A lysine on one of the target's helices stands out at this site, offering an antibody both a charged tip and a long hydrocarbon stem. It belongs to an acyl carrier protein from Flavobacteriaceae, and the starting design meets it with two heavy-chain tyrosines and an asparagine.

Target: MPEKNIQEIIQASFTKILGHDDFELKNETTAKDIDGWDSITHMMIINDIEEKLGIKFKLMDLMGLKNIEDLNHIISSKLG

Starting antibody Fv: VH: QVQLQQSGAELVRPGTSVKISCKASGYISKYTYIGWVKQRPGHGLEWIGDILPSVSYTNYNEKFKGKATLTADTSSSTAYMQLSSLTSEDSAVYFCATVRLSKSYWGQGTTLTVSS VL: DIQMTQSSSSFSVSLGDRTTITCKASEDILLMLAWFQQKPGNAPRLLISGGSKLETGVPSRFSGSGSGKDYTLSITSLQTEDVATYYCQQLFKNPYTFGGGTKLEIK

The predicted pose of the binder on its target:
């Protein structure tokens, strides 16, 4: 799967769960930068990414997740 | 506002294929899935799958893999669902749908009748 | 597949009354539940997402609650336009299954 397609799928998961697309997913982007991204929607976004990409996040992955760069690294490592 | 317009009703023979279109008007973000739902008379709703048109990324209900093929043409803002090897079990109303800014938008439905 | 059970297939309610419609999932769906309204001859309409988020343009007499496996759609001050069939759908795990529907009628 091309990396550009993966980034669009990730963005689509955020758009789906948050209900808007008024944001950018830059490497430094955190939850406080995006309206509606809280602890509940965070887990829904993670779940949607898991379902779309066929991957599973472990507890240790989620504990270290601070920004989009971290998210991208974890996803990349799981897709191999 | 978004409007989804589906192609018209179809009456077809078993063993054939049909392609249902779903044309979007108004603004739809490139990060938005178009979903497809089946409804048989007197039965509930079944999720068939969805497509992310910008990259043609599809997700299918396993029950419909091999039966349904989802595609999209971003230049015409149209999503398509092809149903193959039709049987009477495929007779239903089919809807396309999407969500934007916390509001759902649905096509008007396409009635498919498979008659021997 | 996650089974979504709506225990009542239909029931009658008086205008102005409050009613509730329930939906039970076969496993925890992490609040990833939507409620839809469908009138005969029409497409479904999204009312509630995320278990409790009221969608744009939906009257405030509709509300959703619940968690885990158990979810409820409430309609207060029932109106004639609320006569419809109501479906729940889980959005947690593919395939994204619907409940069997609950038809609401006016006595």
């Amino acid at each position: 799967m091309p990396e550009k397609n993966i980034q669009e799928i990730i963005q689509a998961s955020f758009t789906k769960i948050l209900g808007h697309d008024d944001f950018e997913l830059k490497n430094e982007t955190t939850a406080k930068d995006i309206d509606g991204w809280d602890s509940i929607t965070h887990m829904m976004i993670i779940n949607d990414i898991e379902e779309k990409l066929g991957i599973k996040f472990k507890l240790m992955d989620l504990m270290g997740l601070k920004n989009i760069e971290d998210l991208n690294h974890i996803i990349s490592s799981k897709l191999g | 506002q978004v409007q989804l317009q589906q192609s018209g009703a179809e009456l077809v023979r078993p063993g054939t294929s049909v392609k249902i279109s779903c044309k979007a008007s108004g603004y739809i973000s490139k990060y938005t899935y178009i979903g497809w739902v089946k409804q048989r008379p007197g039965h509930g709703l079944e999720w068939i799958g969805d497509i992310l048109p910008s990259v043609s990324y599809t997700n299918y209900n396993e029950k419909f893999k091999g039966k349904a093929t989802l595609t999209a043409d971003t230049s015409s803002s149209t999503a398509y669902m092809q149903l193959s090897s039709l049987t009477s079990e495929d007779s239903a109303v089919y809807f396309c749908a999407t969500v934007r800014l916390s509001k759902s938008y649905w096509g008007q439905g396409t009635t498919l009748t498979v008659s021997s | 597949d996650i089974q979504m059970t709506q225990s009542s297939s239909s029931f009658s309610v008086s205008l102005g009354d409050r009613t509730t419609i329930t939906c039970k999932a076969s496993e925890d769906i992490l609040l990833m539940l939507a409620w839809f309204q469908q009138k005969p001859g029409n497409a479904p309409r999204l009312l509630i997402s995320g278990g409790s988020k009221l969608e744009t343009g939906v009257p405030s007499r509709f509300s959703g609650s619940g968690s885990g496996k158990d979810y409820t759609l409430s309609i207060t001050s029932l109106q004639t336009e609320d006569v419809a069939t109501y479906y729940c759908q889980q959005l947690f795990k593919n395939p994204y299954t619907f409940g069997g529907g609950t038809k609401l009628e006016i006595k």

All structures and binding outcomes here are computed predictions, with no measured affinities behind them. Numbering is sequential along each chain. Each step is compared with the parent sequence, the best design so far, which changes only when edits are carried forward.

The first edit is heavy-chain p.Tyr31His, in CDR-H1, where the tyrosine rests against the target's Glu8, Gln11 and Ala12. It is predicted to be tolerated, without gain. Histidine touches Gln11 and Thr15 and hydrogen-bonds to Glu8, but heavy-chain Lys30 and Ser54 lose their bonds to that glutamate, probably making an even trade.

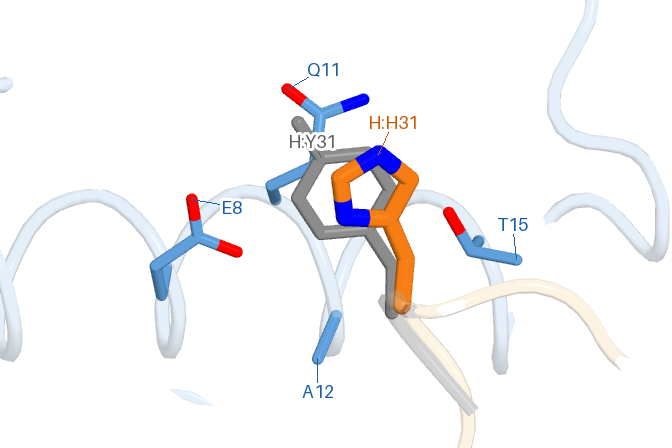
Heavy-chain p.Tyr31His beside Glu8, Gln11, Ala12 and Thr15, with the old side chain gray, the new one orange and target residues blue. The close-ups each come from a single predicted structure, whose polar contacts are dashed; the text counts only contacts that most of the models share.

Heavy-chain p.Leu52Phe changes a CDR-H2 leucine lying against the target's Ile9 and Ala12. Predicted affinity is far lower. The pose shifts, the ring meets Lys16 and Lys52 instead, and heavy-chain Tyr33 loses Ala12 and Lys52. Phenylalanine seems too bulky for this spot.

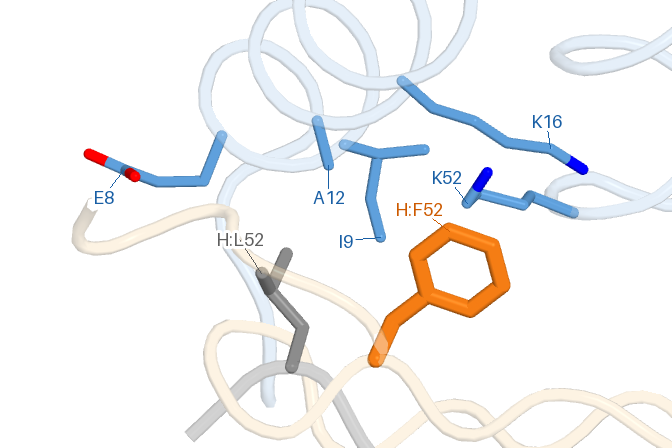
Heavy-chain p.Leu52Phe with target Glu8, Ile9, Ala12, Lys16 and Lys52.

In the same loop, heavy-chain p.Val55Ile replaces a valine touching the target's Asn5 and Glu8. The edit is predicted to strengthen binding and enters the parent sequence. Isoleucine keeps those neighbors and reaches Ile9, so its extra carbon likely buries more nonpolar surface. Target Lys52 also trades contact with heavy-chain Asn59 for a salt bridge to heavy-chain Asp50.

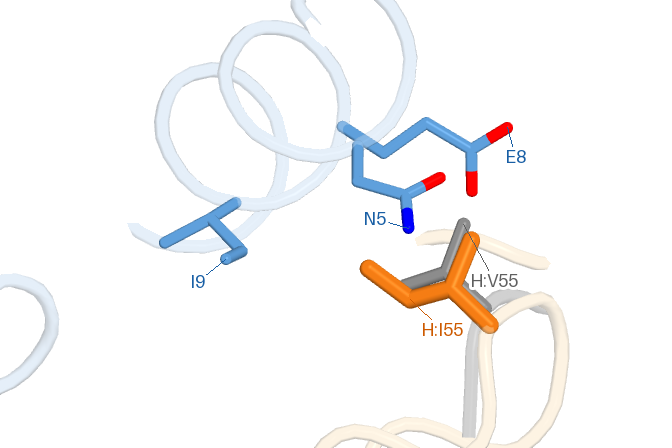
Heavy-chain p.Val55Ile with target Asn5, Glu8 and Ile9.

Heavy-chain p.Tyr57Thr removes a CDR-H2 ring that covers the target's Met1, Ile9 and Lys52 and hydrogen-bonds to the lysine's backbone. This is computed to be unfavorable. Threonine only grazes Ile9, and the Asp50 salt bridge disappears. Despite new hydrogen bonds elsewhere, the short side chain apparently cannot replace the ring's coverage.

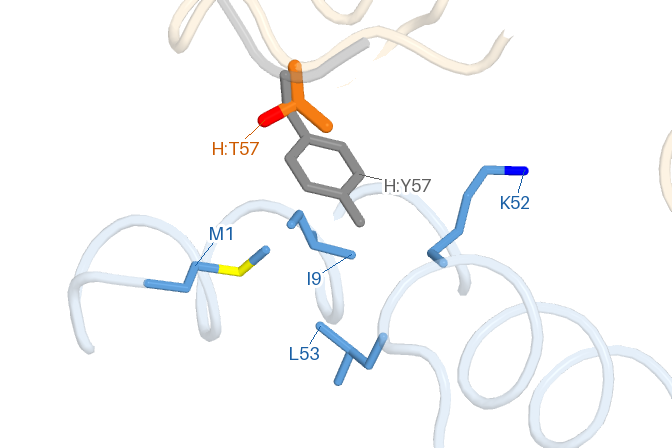
Heavy-chain p.Tyr57Thr with target Met1, Ile9, Lys52 and Leu53.

Light-chain p.Leu91Val shortens a CDR-L3 residue that just brushes the target's Asn47. Predicted affinity is about the same. Valine makes no lasting contact, but there was probably little to lose.

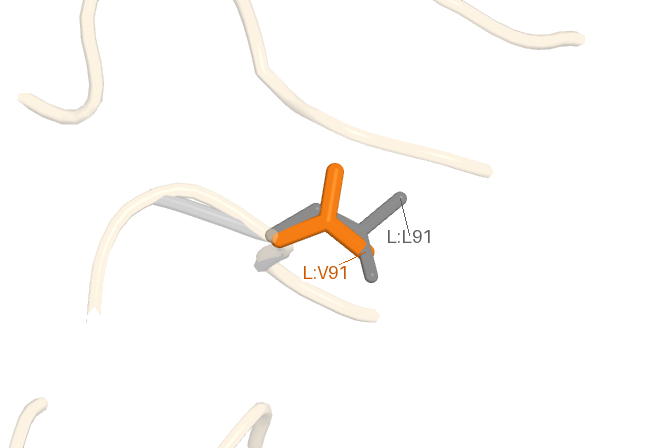
Light-chain p.Leu91Val, with no target residue close enough to draw.

In CDR-L1, light-chain p.Leu31Phe enlarges a side chain resting on the target's Met44. The step is computed to be neutral. The ring keeps Met44 and adds Ile40, so there seems to be room, though no clear reward for filling it.

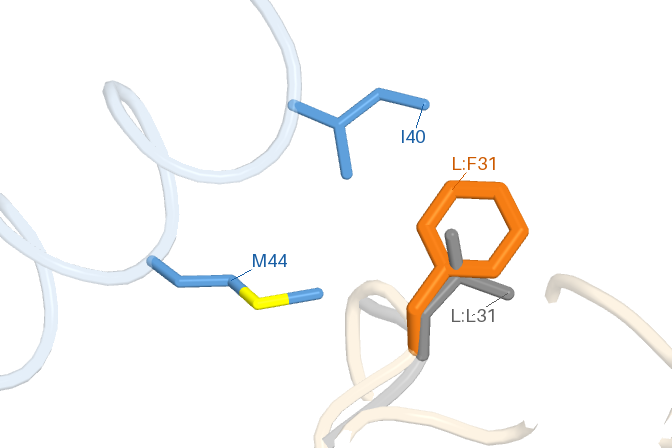
Light-chain p.Leu31Phe with target Ile40 and Met44.

Light-chain p.Leu31Lys puts a charge in place of that same leucine against Met44. It is predicted to weaken binding. Lysine hardly reaches the methionine, and light-chain Leu30 loses the target's Met43, suggesting that this greasy patch prefers nonpolar partners.

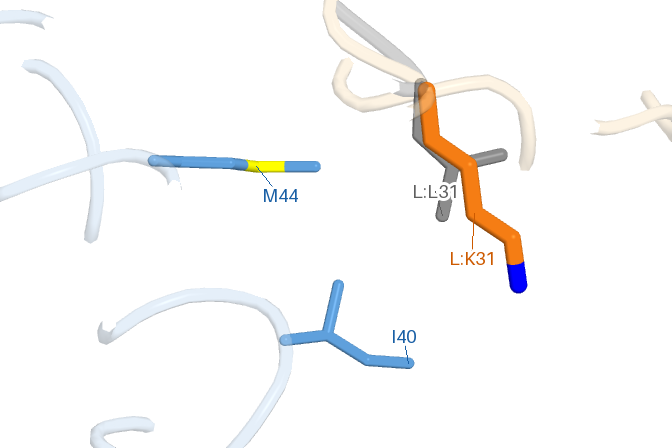
Light-chain p.Leu31Lys with target Ile40 and Met44.

Heavy-chain p.Tyr57Phe and p.Arg100Gln come together. The tyrosine holds Met1, Ile9 and Lys52 as before, while the CDR-H3 arginine has no consistent target contact. The pair is predicted to be advantageous, and both join the parent sequence. Phenylalanine keeps the packing without the backbone hydrogen bond, and glutamine makes no steady contact either. Heavy-chain Tyr31 gains the target's Thr15, while the Asp50 salt bridge goes. This step cannot credit either edit alone.

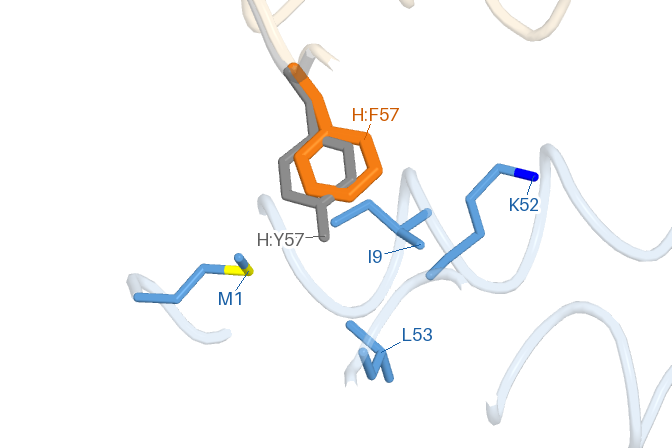
Heavy-chain p.Tyr57Phe with target Met1, Ile9, Lys52 and Leu53.

Heavy-chain p.Ser104Asn alters another CDR-H3 residue with no regular target partner. It is predicted to stabilize the complex and is carried forward. Asparagine also lacks steady contact, but heavy-chain Leu101 leaves the target's His20 and forms a backbone-to-backbone hydrogen bond with Lys16. Heavy-chain Tyr27 bonds to Asp21, while some light-chain contacts with Met44 and Asn47 fade. The effect is presumably indirect, perhaps through the loop's shape.

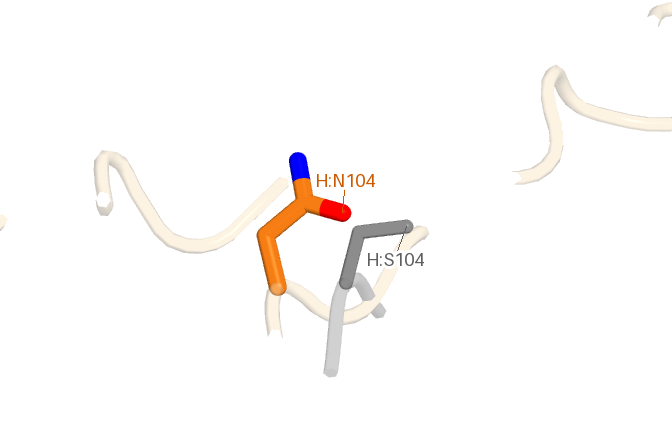
Heavy-chain p.Ser104Asn, with no target residue near enough to show.

Light-chain p.Leu91Ile revisits a leucine that now touches the target's Lys16 and hydrogen-bonds to it through its own backbone. Predicted affinity hardly moves. Isoleucine preserves both interactions, as might be expected of a similar side chain on the same backbone.

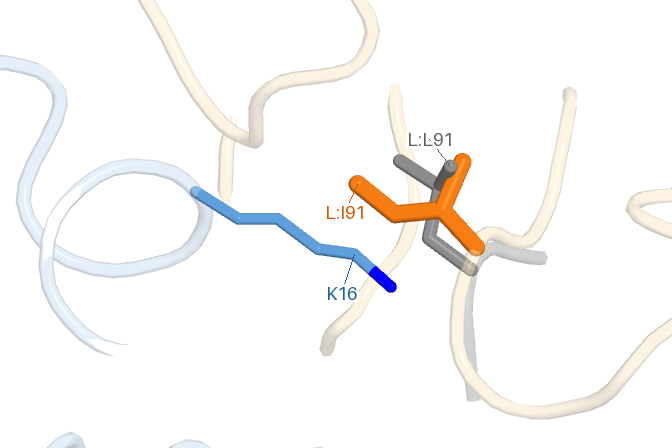
Light-chain p.Leu91Ile with target Lys16.

Heavy-chain p.Tyr27Ile replaces the CDR-H1 tyrosine that leans on and hydrogen-bonds to the target's Asp21. The edit is predicted to be tolerated. Isoleucine has no lasting contact, which suggests that the tyrosine's bond to this loop adds little.

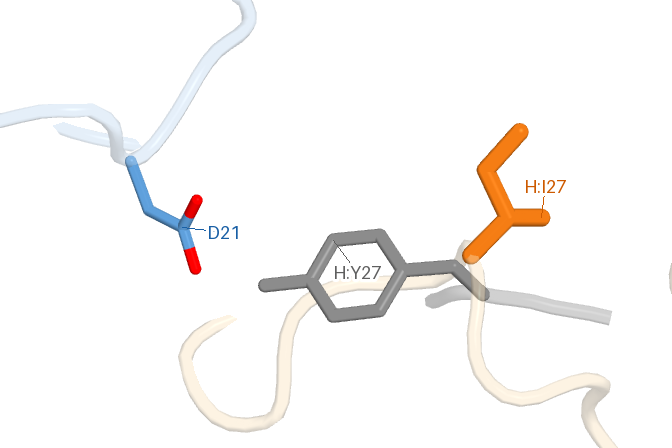
Heavy-chain p.Tyr27Ile with target Asp21.

Heavy-chain p.Phe57Tyr returns the hydroxyl to a ring now set against the target's Ile9 and Lys52. The computed effect is negligible. Tyrosine touches Met1 and Ile9 and regains the bond to the Lys52 backbone. Either ring seems to serve, hinting that the earlier paired gain owed something to p.Arg100Gln, though the background has since changed.

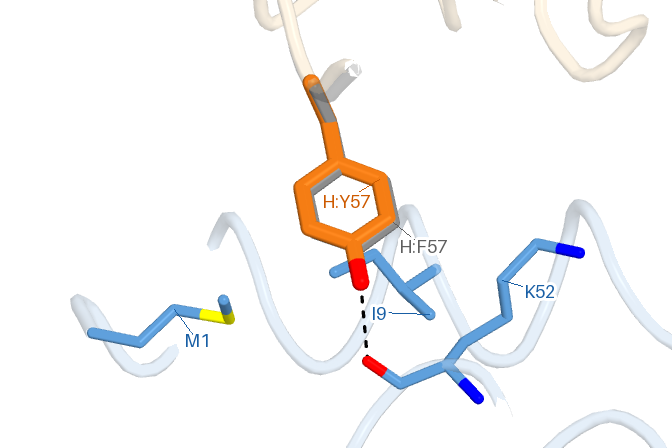
Heavy-chain p.Phe57Tyr with target Met1, Ile9 and Lys52.

The next step combines heavy-chain p.Tyr31Ile with light-chain p.Tyr96Arg. The first tyrosine covers the target's Gln11, Ala12 and Thr15, and the second, in CDR-L3, hydrogen-bonds to Lys16 and Lys52. Together the edits are predicted to be severely damaging. No reliable pose emerges, so new contacts cannot be read. Arginine may repel the lysines and isoleucine may cover the helix poorly, but their effects cannot be separated.

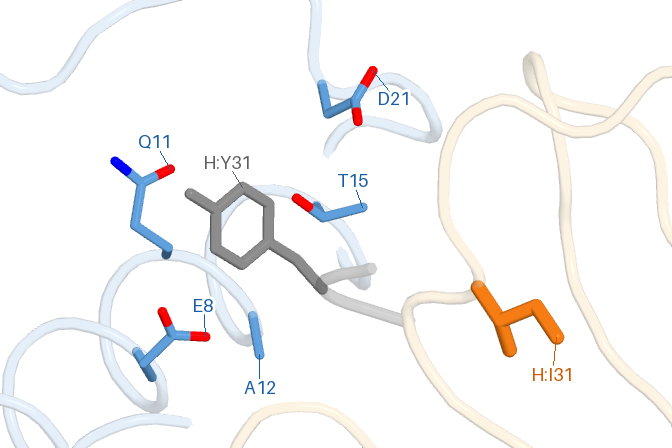
Heavy-chain p.Tyr31Ile laid onto the parent's pose, with target Glu8, Gln11, Ala12, Thr15 and Asp21.

Heavy-chain p.Lys30Arg arrives with heavy-chain p.Leu101Val. The lysine only skims the target's Glu8, while the leucine touches Ile17 and Met44 and shares its backbone bond with Lys16. Predicted affinity is essentially unchanged. Arginine forms a salt bridge with Glu8, and valine keeps Lys16 and Ile17 but loses Met44. Gain and loss may cancel, or both may be small.

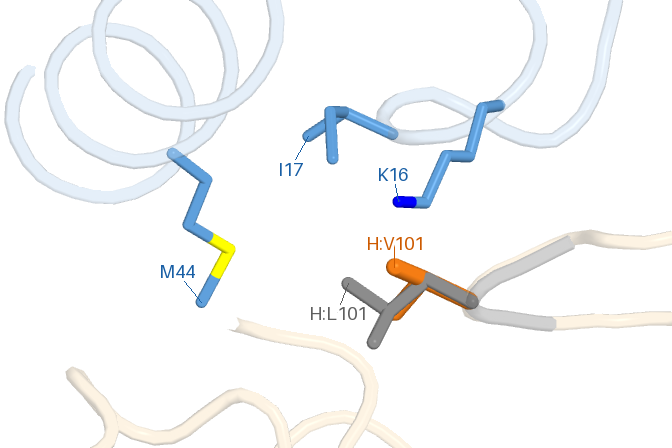
Heavy-chain p.Leu101Val with target Lys16, Ile17 and Met44.

Heavy-chain p.Tyr27Phe and p.Phe57Gln alter the tyrosine bonded to the target's Asp21 and the ring against Ile9 and Lys52. The combination is predicted to destabilize the complex. Phe27 scarcely meets Asp21, Gln57 retains only Ile9, and heavy-chain Leu52 loses Ile9. Since position 27 tolerated isoleucine, the missing ring at 57 is the likelier cause, although it is not isolated here.

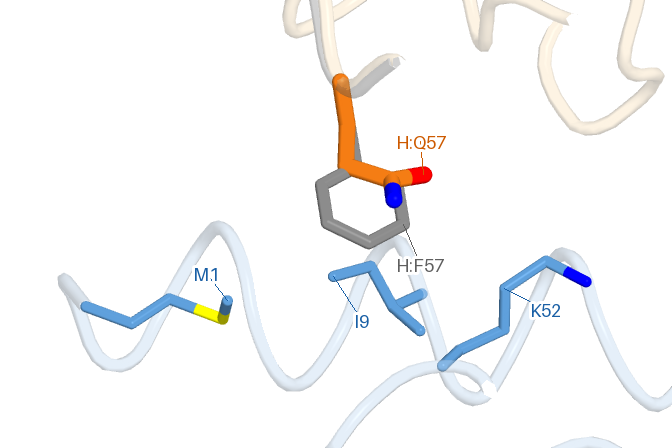
Heavy-chain p.Phe57Gln with target Met1, Ile9 and Lys52.

Heavy-chain p.Ser54Asn swaps a CDR-H2 serine that hydrogen-bonds to the target's Glu8. It is computed to make no real difference. Asparagine also bonds to Glu8, so either small donor appears adequate.

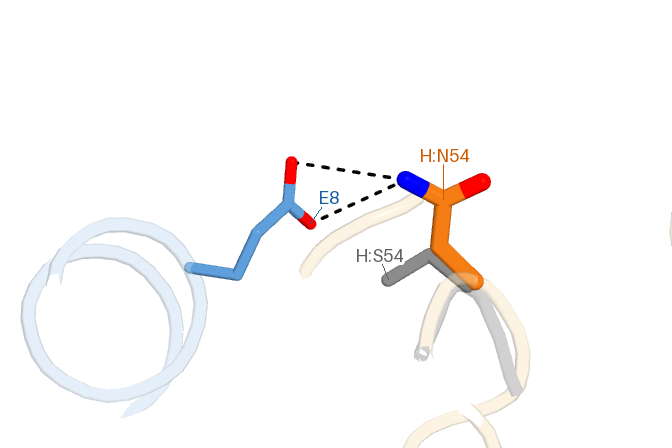
Heavy-chain p.Ser54Asn with target Glu8.

The best design overall carries heavy-chain p.Val55Ile, p.Tyr57Phe, p.Arg100Gln and p.Ser104Asn. Its predicted binding is far stronger than the starting design's, and its interface is modelled with confidence.

Final design: VH: QVQLQQSGAELVRPGTSVKISCKASGYISKYTYIGWVKQRPGHGLEWIGDILPSISFTNYNEKFKGKATLTADTSSSTAYMQLSSLTSEDSAVYFCATVQLSKNYWGQGTTLTVSS VL: DIQMTQSSSSFSVSLGDRTTITCKASEDILLMLAWFQQKPGNAPRLLISGGSKLETGVPSRFSGSGSGKDYTLSITSLQTEDVATYYCQQLFKNPYTFGGGTKLEIK

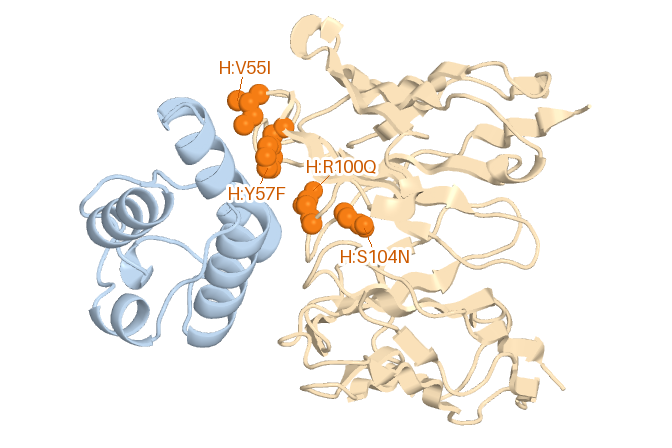
The final complex, with the target pale blue, the binder pale orange and side chains that differ from the start as orange spheres.

For this target, the predictions favor close nonpolar cover of Ile9, Ala12 and the stem of Lys52. On the heavy chain, that means leucine rather than phenylalanine at 52, isoleucine at 55 and an aromatic ring at 57, where smaller polar residues fare poorly. They also favor keeping heavy-chain Gln100 and Asn104, although neither steadily touches the target. The favored pose has heavy-chain Leu101 against Ile17 and Met44, with its backbone bonded to Lys16.

On the light chain, the predictions favor a nonpolar residue over lysine at 31, near Met44, and the best model keeps backbone bonds from Phe92 and Asn94 to the target's Asn47 and Glu51. Replacing heavy-chain Tyr31 with isoleucine together with light-chain Tyr96 with arginine is best avoided. Around the target's Glu8 and Asp21, several side chains are predicted to serve about equally well, and adding a polar bond there brings no clear gain.